The target was a SUKH-3 immunity protein from Thermomonosporaceae. Its binding site ran along a helix near the N-terminus, with a strand on one side and a loop leading into another helix on the other.

Target sequence: MTPDSRARLDALGTVLRAHGFTAWMTPEGLHVENPDAAGCCTPHPCVVLLAEARGDDGGRLWYVTSYREPLAEADRVTDAVMAVRSLLGGAGVSV

Starting nanobody: QVQLVESGGGLVQAGGSLRLSCTASGRAFDDSIVAWFRQAPGKEREFLATVNWSTGFTYYMDSVKGRFTISRDKGKNTVYLQMDSLKPEDTAVYYCTATEYGYPYKDYWGQGTQVTVSS

The predicted pose of the binder on its target:
């Protein structure tokens, strides 16, 4: 993980936690859970996020899922939060 | 137990500068992400910037990039937000937050400090 990718994930995690998600760094990326929802095969819906450069977008960093589905440009952290809400449902406090 | 105390808020004219401080008490910042948020009356809290306490790496929202600088002073166990070229739109209560790394994580929030920018 590059220093820039780490800083972008740190920022996203901070904003996700302010929106009521559980988010923490792991070796695989930023782990995010919706603690206010029940998961199908896990206690809560979850996703692992990465910040990766996209070659087709001039090399700009994007937040993506661990299976490489793009969520938002890393400069657009609020769009990334909305995409996570779409994936995992809304969590306790809306900001 | 960590308590965060913000200081340095106040009234300033548009175009002016102000430096906010966030000091941790009880225990030093360690493996932490420290961030600044603000909330204007009638608006949702807005994320501004982060600094990784260990590495010093920073991230800024576009709305403040180039005008605000987040920094840390490990010797004083303090994080700063230097705010330059202030605009009336920057009027808000500013909050410092810290998150310790690891699972389970622990989030801490300060009480906030008021910044008022007059035109």
């Amino acid at each position: 993980m590059t220093p820039d990718s780490r800083a972008r994930l740190d920022a996203l995690g901070t904003v996700l936690r302010a929106h009521g998600f559980t988010a923490w760094m792991t070796p695989e990326g930023l782990h995010v859970e919706n603690p206010d929802a029940a998961g199908c095969c896990t206690p809560h819906p979850c996703v692992v996020l990465l910040a990766e450069a996209r070659g087709d977008d001039g090399g700009r960093l994007w937040y993506v899922t661990s299976y490489r589905e793009p969520l938002a440009e890393a400069d657009r952290v609020t769009d990334a939060v909305m995409a996570v809400r779409s994936l995992l449902g809304g969590a306790g406090v809306s900001v | 137990q960590v308590q965060l105390v913000e200081s340095g808020g106040g009234l300033v004219q548009a175009g002016g500068s102000l430096r906010l401080s966030c000091t941790a008490s009880g225990r030093a910042f360690d493996d932490s992400i420290v961030a600044w948020f603000r909330q204007a009356p009638g608006k949702e809290r807005e994320f501004l910037a982060t600094v990784n306490w260990s590495t010093g790496f920073t991230y800024y929202m576009d709305s403040v990039k180039g005008r605000f600088t987040i920094s840390r002073d490990k010797g004083k166990n303090t994080v700063y937000l230097q705010m330059d070229s202030l605009k009336p739109e920057d009027t808000a209560v500013y909050y410092c937050t810290a998150t310790e790394y690891g699972y389970p994580y622990k989030d801490y929030w300060g009480q906030g400090t008021q910044v008022t920018v007059s035109s």

All structures and binding outcomes described here were predicted by computer, and none was measured. Residues are numbered sequentially along each chain, without an antibody numbering scheme.

At the start, the nanobody's F37, F47, T50 and Y59 covered the helix face formed by target R8, A11, T14, V15 and A18. Binder N52 and Y101 hydrogen-bonded to target D10, binder D107 formed a salt bridge with target R17, and the CDR3 tyrosines lay against the strand. Each mutant was built on, and compared with, the best design so far, called the parent sequence.

## Mutant 1: Y105L

Y105L, in CDR3, left predicted binding about the same. The tyrosine had rested against target R17 and T22, whereas leucine met target W24. One nonpolar contact may have made up for another, and the parent sequence was retained.

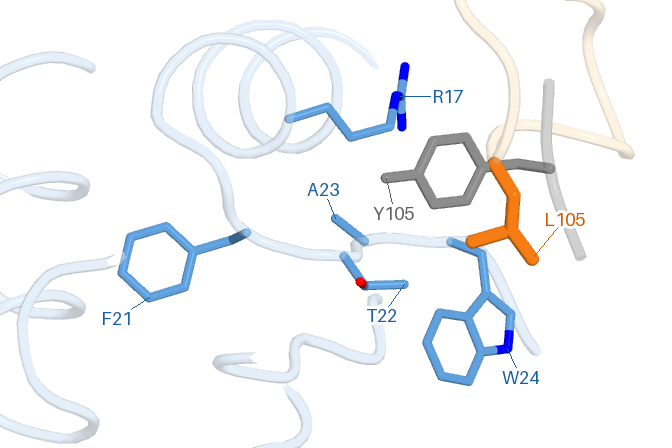
Y105L beside target R17, T22 and W24, with the old side chain in gray, the new in orange and target residues in blue. Here and below, any dashes link polar atoms that lie close in one sampled model; some don't hold up in repeat predictions, and the text doesn't count them.

## Mutant 2: T99Q and Y105Q

The CDR3 mutations T99Q and Y105Q together gave a predicted gain. Binder Q99 traded threonine's hydrogen bond to target R17 for bonds to the side chain and backbone of T14, while packing against both residues. Binder Q105 kept tyrosine's contacts and added hydrogen bonds to the target backbone at F21 and A23. The backbone of binder E100 also bonded to R17.

Glutamine's flexible arm and amide tip plausibly suited these polar groups, although neither mutation could be credited alone. Both entered the parent sequence.

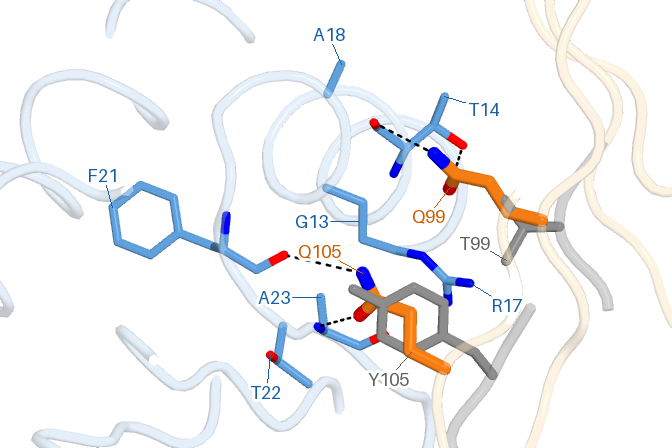
T99Q and Y105Q with target T14, R17, F21, T22 and A23.

## Mutant 3: Y59Q and Q99W

Combining Y59Q in CDR2 with Q99W was expected to hurt greatly. In the parent sequence, Y59 lay against target R8, A11 and V77 and bonded to the A74 backbone, while Q99 bonded to target T14. The mutant could not be placed reliably on the target. Losing the ring at 59, crowding at 99, or both may have been responsible.

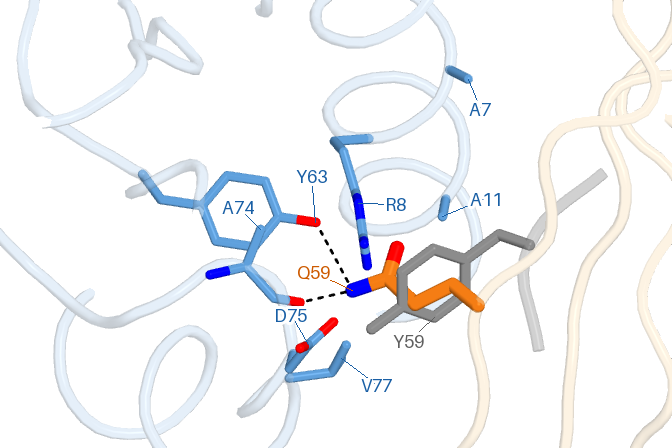
Y59Q with target R8, A11, A74 and V77.

## Mutant 4: Y59F

On its own, Y59F was expected to help. Removing the hydroxyl gave up the hydrogen bond to the backbone of target A74, but the ring stayed against R8, A11 and V77 and now also reached A7. This largely nonpolar patch between the helices apparently suited a plain ring better, perhaps because the hydroxyl's bond did not repay the cost of taking it out of water. Y59F was carried forward.

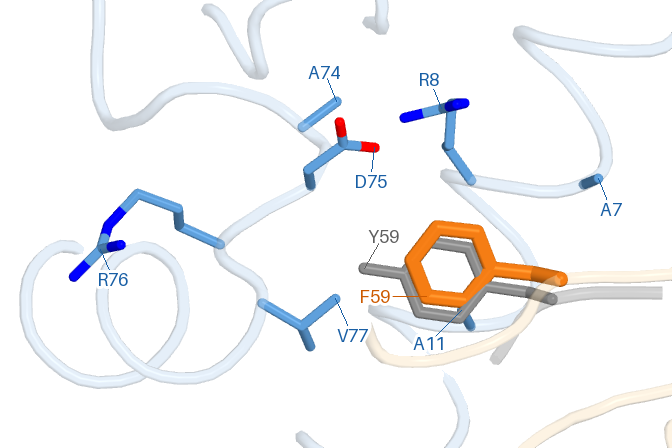
Y59F among target A7, R8, A11, A74 and V77.

## Mutant 5: T50A and Y101R

A large predicted loss followed T50A in CDR2 and Y101R in CDR3. Alanine did not maintain threonine's packing against target A11 and T14. Arginine formed a salt bridge with target D10 and a backbone hydrogen bond with M25, but lost tyrosine's packing against W24 and M25 and approached the positively charged R6. Binder N52 also lost its bond to D10. Reduced packing and charge repulsion were both plausible causes.

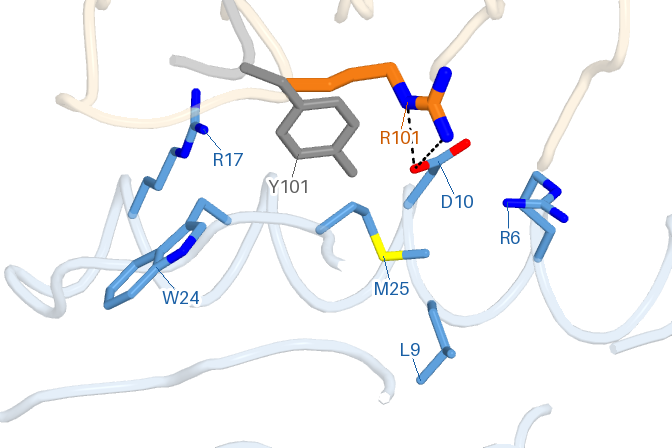
Y101R near target R6, D10, W24 and M25.

## Mutant 6: I33V and Q99S

I33V in CDR1, paired with Q99S, made little predicted difference and was not kept. Valine touched target D10 as isoleucine had, while serine bonded to target R17 in place of T14. Binder Y103 and Q105 gained contacts with the target strand, possibly offsetting the loss of others made by binder T50, N52 and E100 along the helix.

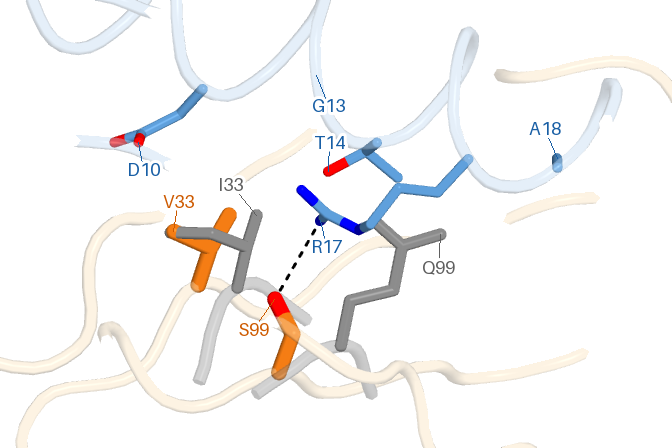
I33V and Q99S alongside target D10, T14 and R17.

## Mutant 7: Q99T

Q99T, which restored the starting residue, produced a large predicted loss. Threonine still hydrogen-bonded to the side chain of target T14, but lacked glutamine's bond to its backbone and the packing against T14 and R17. Binder F37 also lost contact with target A18.

Other changes resembled those in the serine mutant, so a shorter side chain was an incomplete explanation. Threonine's branch close to the backbone may have fitted poorly here.

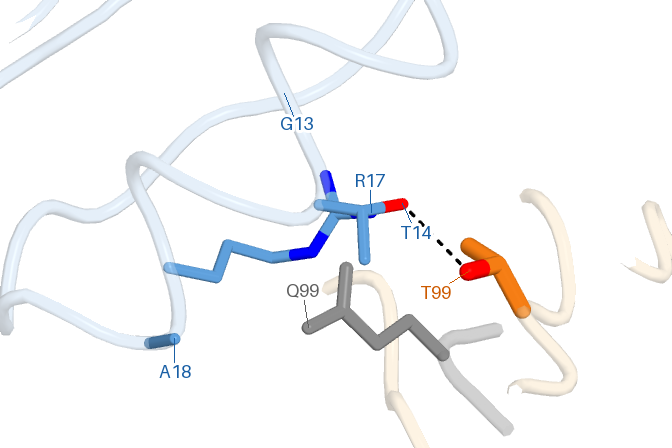
Q99T facing target G13, T14, R17 and A18.

## Mutant 8: F57D and Q99R

Together, F57D in CDR2 and Q99R were expected to hurt. Aspartate only grazed target P3, on which the phenylalanine ring had rested. Arginine stretched along target G13, T14 and R17 and bonded to T14 and the D10 backbone, but brought its positive charge close to R17. That repulsion, or the weaker cover over P3, may have outweighed the new contacts.

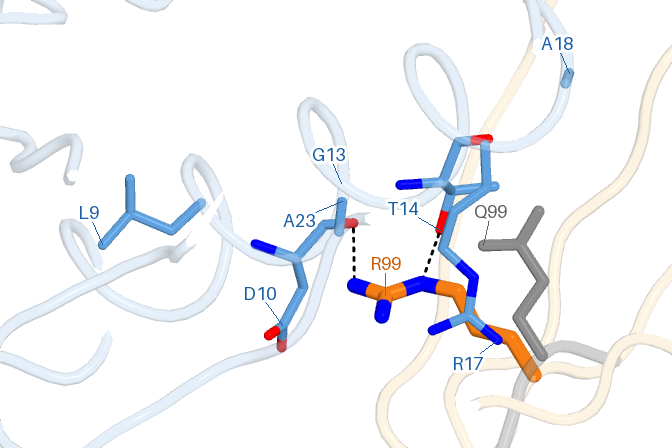
Q99R with target D10, G13, T14 and R17.

## Mutant 9: F59L and D107E

For F59L with the CDR3 mutation D107E, the predicted loss was large. Leucine kept contact with target R8 but not with A7, A11 or V77, whereas glutamate preserved the salt bridge to target R17. The nanobody shifted, and its T50 and N52 lost their contacts with the helix. This pointed toward the missing ring as the cause, though the longer acid at 107 could also have displaced the binder.

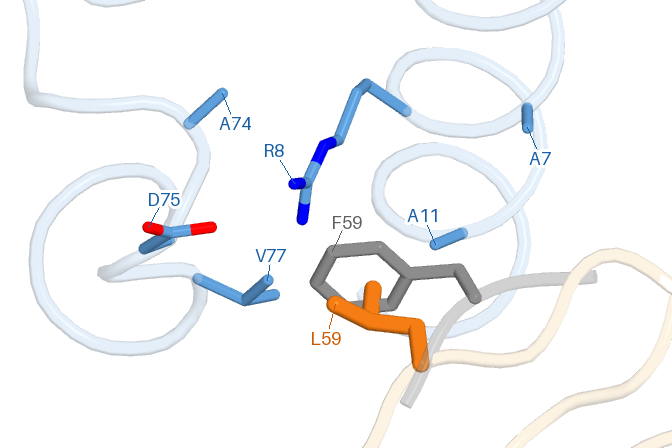
F59L beside target A7, R8, A11 and V77.

## Mutant 10: Q99F and P104N

Q99F and P104N, both in CDR3, brought a predicted gain. Phenylalanine gave up glutamine's hydrogen bonds but extended the packing from target T14 and R17 to A18. Neither proline nor asparagine at 104 made lasting contact with the target. Nearby, binder Y101 exchanged its bond to target D10 for a backbone bond with M25, and binder Y103 replaced it against target W24.

A flat ring probably suited the small helix residues and the nonpolar stem of R17, but removing proline might also have helped by relaxing the loop. Both mutations joined the parent sequence.

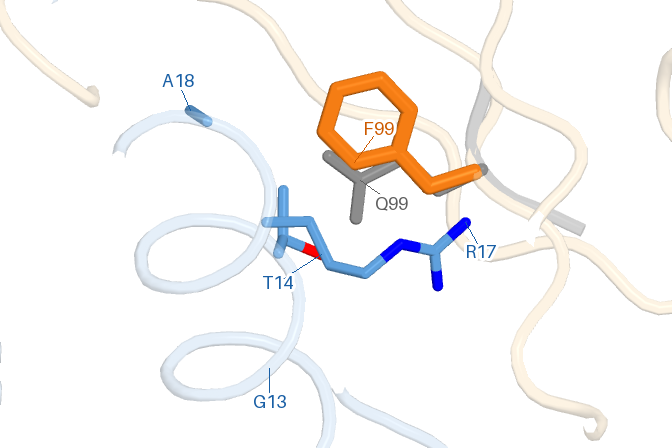
Q99F with target G13, T14, R17 and A18.

## Mutant 11: F59W

The single mutation F59W was expected to hurt severely. Tryptophan touched the same target residues as phenylalanine, namely A7, R8, A11, D75 and V77, while binder F99 lost contact with target A18. The contacts did little to explain so large an effect, although the bigger ring may have strained the fit.

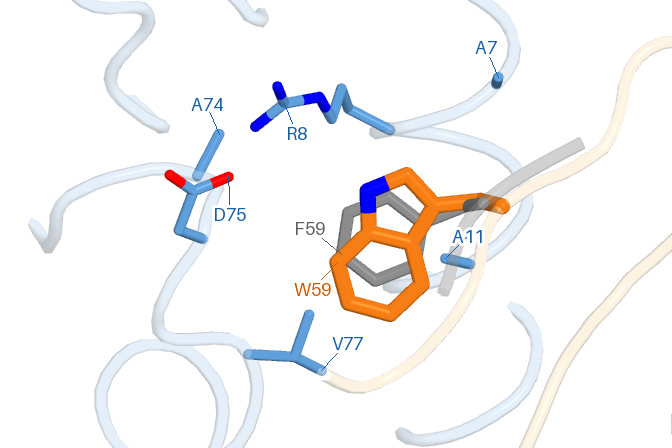
F59W among target A7, R8, A11, D75 and V77.

## Mutant 12: F57K and F59I

The CDR2 pair F57K and F59I led to a large predicted loss. The original rings had covered target P3 and R6 and the patch around A11 and V77, respectively. No dependable bound arrangement emerged for the mutant, so its contacts were unknown. Lysine might have been repelled by R6, and isoleucine might have covered too little surface.

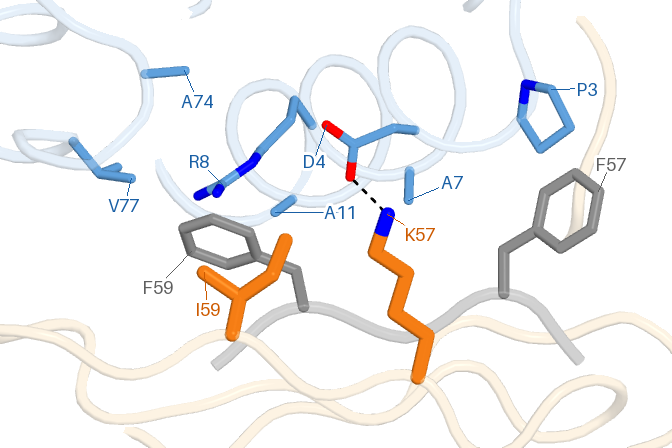
F57K and F59I near target P3, A7, R8, A11 and V77.

## Mutant 13: I33Y

I33Y alone was expected to hurt greatly. Isoleucine had sat against target D10, and with tyrosine the nanobody's position became uncertain. Since valine had been tolerated in an earlier double mutant, a reasonable inference was that this position had room only for a compact side chain.

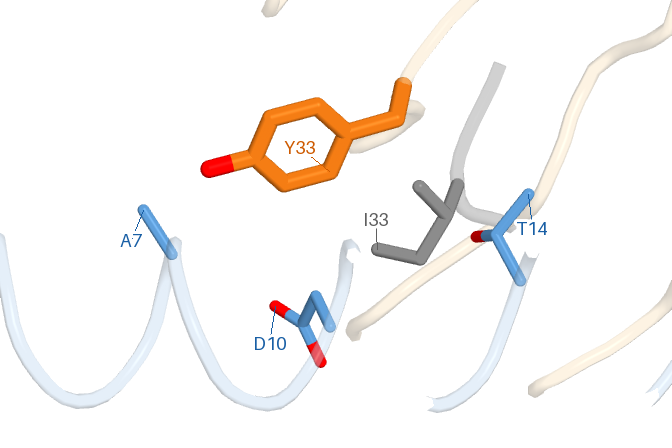
I33Y beside target A7, D10 and T14.

## Mutant 14: F59I and Y101W

Pairing F59I with Y101W resulted in a large predicted loss. Like leucine before it, isoleucine retained only target R8 from the patch that phenylalanine had covered. Tryptophan lay against target G13, R17, A23 and W24, giving up tyrosine's packing and backbone bond with M25. Either mutation could have contributed, but the result was consistent with a preference for phenylalanine at 59.

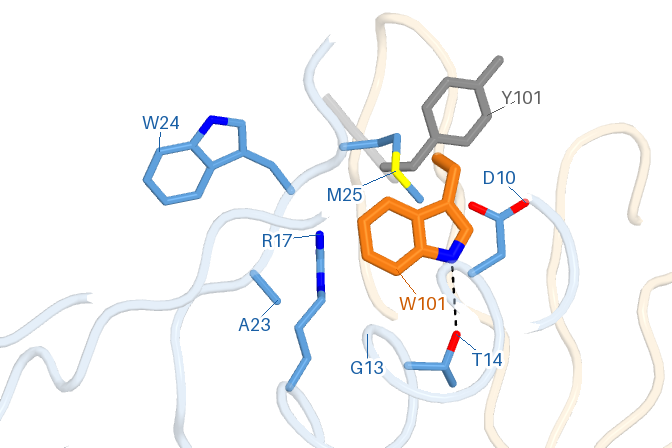
Y101W with target G13, R17, A23, W24 and M25.

## Mutant 15: Y101L and G102K

Predicted binding was essentially unchanged by Y101L and G102K in CDR3. Leucine preserved the packing and backbone bond with target M25 and also touched D10 and G13. Lysine, like the glycine it replaced, only brushed the target. Binder Q105 lost its packing against target R17 and T22 and now bonded to R17 through its backbone. A ring at 101 therefore seemed dispensable in this setting, but the parent sequence stayed as it was.

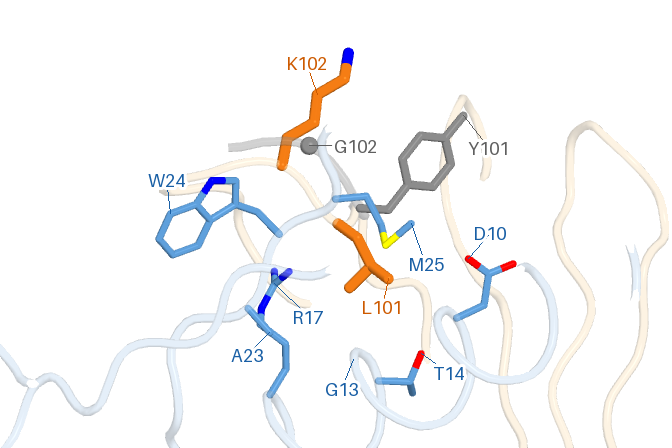
Y101L and G102K near target D10, G13, R17, W24 and M25.

## Mutant 16: N52W and D107Q

N52W in CDR2 and D107Q were together expected to hurt substantially. Asparagine had hydrogen-bonded to target D10, and aspartate had paired with target R17. The modelled complex was too uncertain to reveal new contacts. Added bulk beside D10 and removal of the charge opposite R17 were both possible causes.

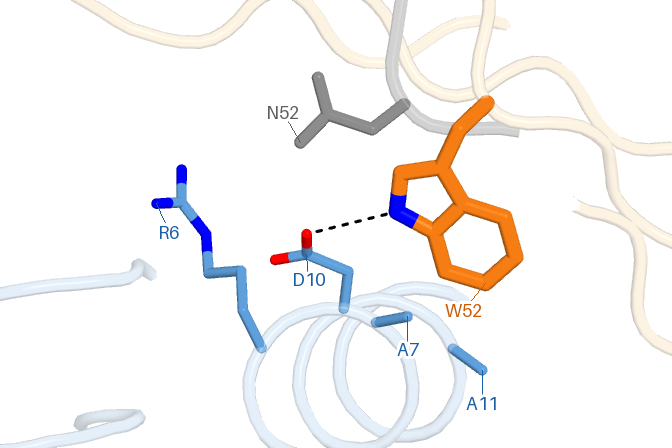
N52W facing target R6, A7, D10 and A11.

## Mutant 17: F99I and K106R

The CDR3 mutations F99I and K106R gave a large predicted loss. Isoleucine still met target T14 and R17 but fell short of A18, while either residue at 106 scarcely touched R17. Binder E100 and Y101 lost their backbone bonds to target R17 and M25, respectively. As with threonine, branching near the backbone at 99 may have unsettled the loop, although K106R could not be excluded as a cause.

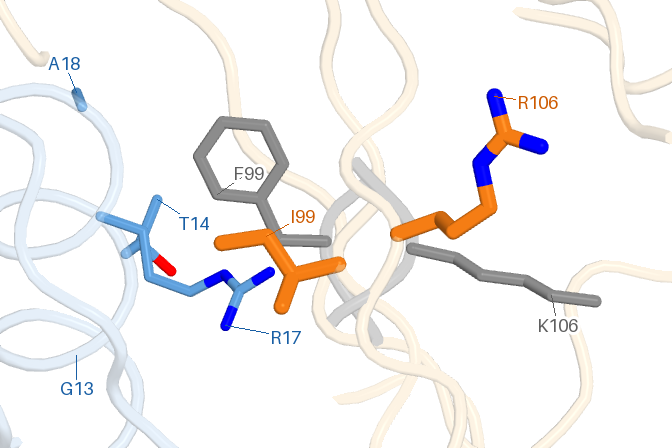
F99I and K106R with target T14, R17 and A18.

## The resulting design

The best design was mutant 10, which carried Y59F, T99F, P104N and Y105Q relative to the starting nanobody. Its predicted gain over the start was large, and its interface was modelled with confidence.

Final sequence: QVQLVESGGGLVQAGGSLRLSCTASGRAFDDSIVAWFRQAPGKEREFLATVNWSTGFTFYMDSVKGRFTISRDKGKNTVYLQMDSLKPEDTAVYYCTAFEYGYNQKDYWGQGTQVTVSS

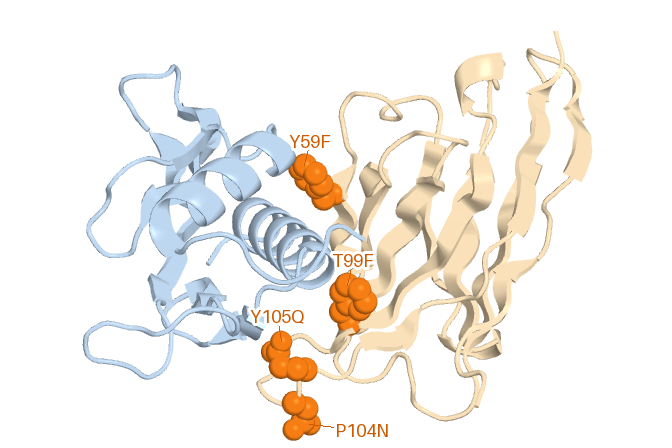
The whole final complex, with the target in pale blue, the binder in pale orange and side chains that differ from the start as orange spheres.

## What the target favored

The predictions favored closely fitting nonpolar side chains over the target helix, with polar partners around them. At binder position 59, phenylalanine covered the patch around target A11 and V77 and did better than tyrosine or tryptophan in direct comparisons. At 99, glutamine did better than threonine, and phenylalanine against target T14, R17 and A18 did better still, though only tested together with P104N. Binder F37, F47, T50, F57 and M61 supplied much of the remaining packing.

Among the polar contacts, the favored design kept binder N52 opposite target D10 and an acid at 107 opposite target R17. Binder Q105 bonded to R17 and to the strand backbone, and position 101 paired with the backbone of target M25 as either tyrosine or leucine.

The predictions argued against a bulky ring at 33, tryptophan at 59 and side chains branched near the backbone at 99. With less certainty, since the evidence came from double mutants, they also disfavored removing the rings at 57 and 59, shrinking 50, enlarging 52, neutralizing 107, and placing arginine at 99 or 101, close to target R17 or R6.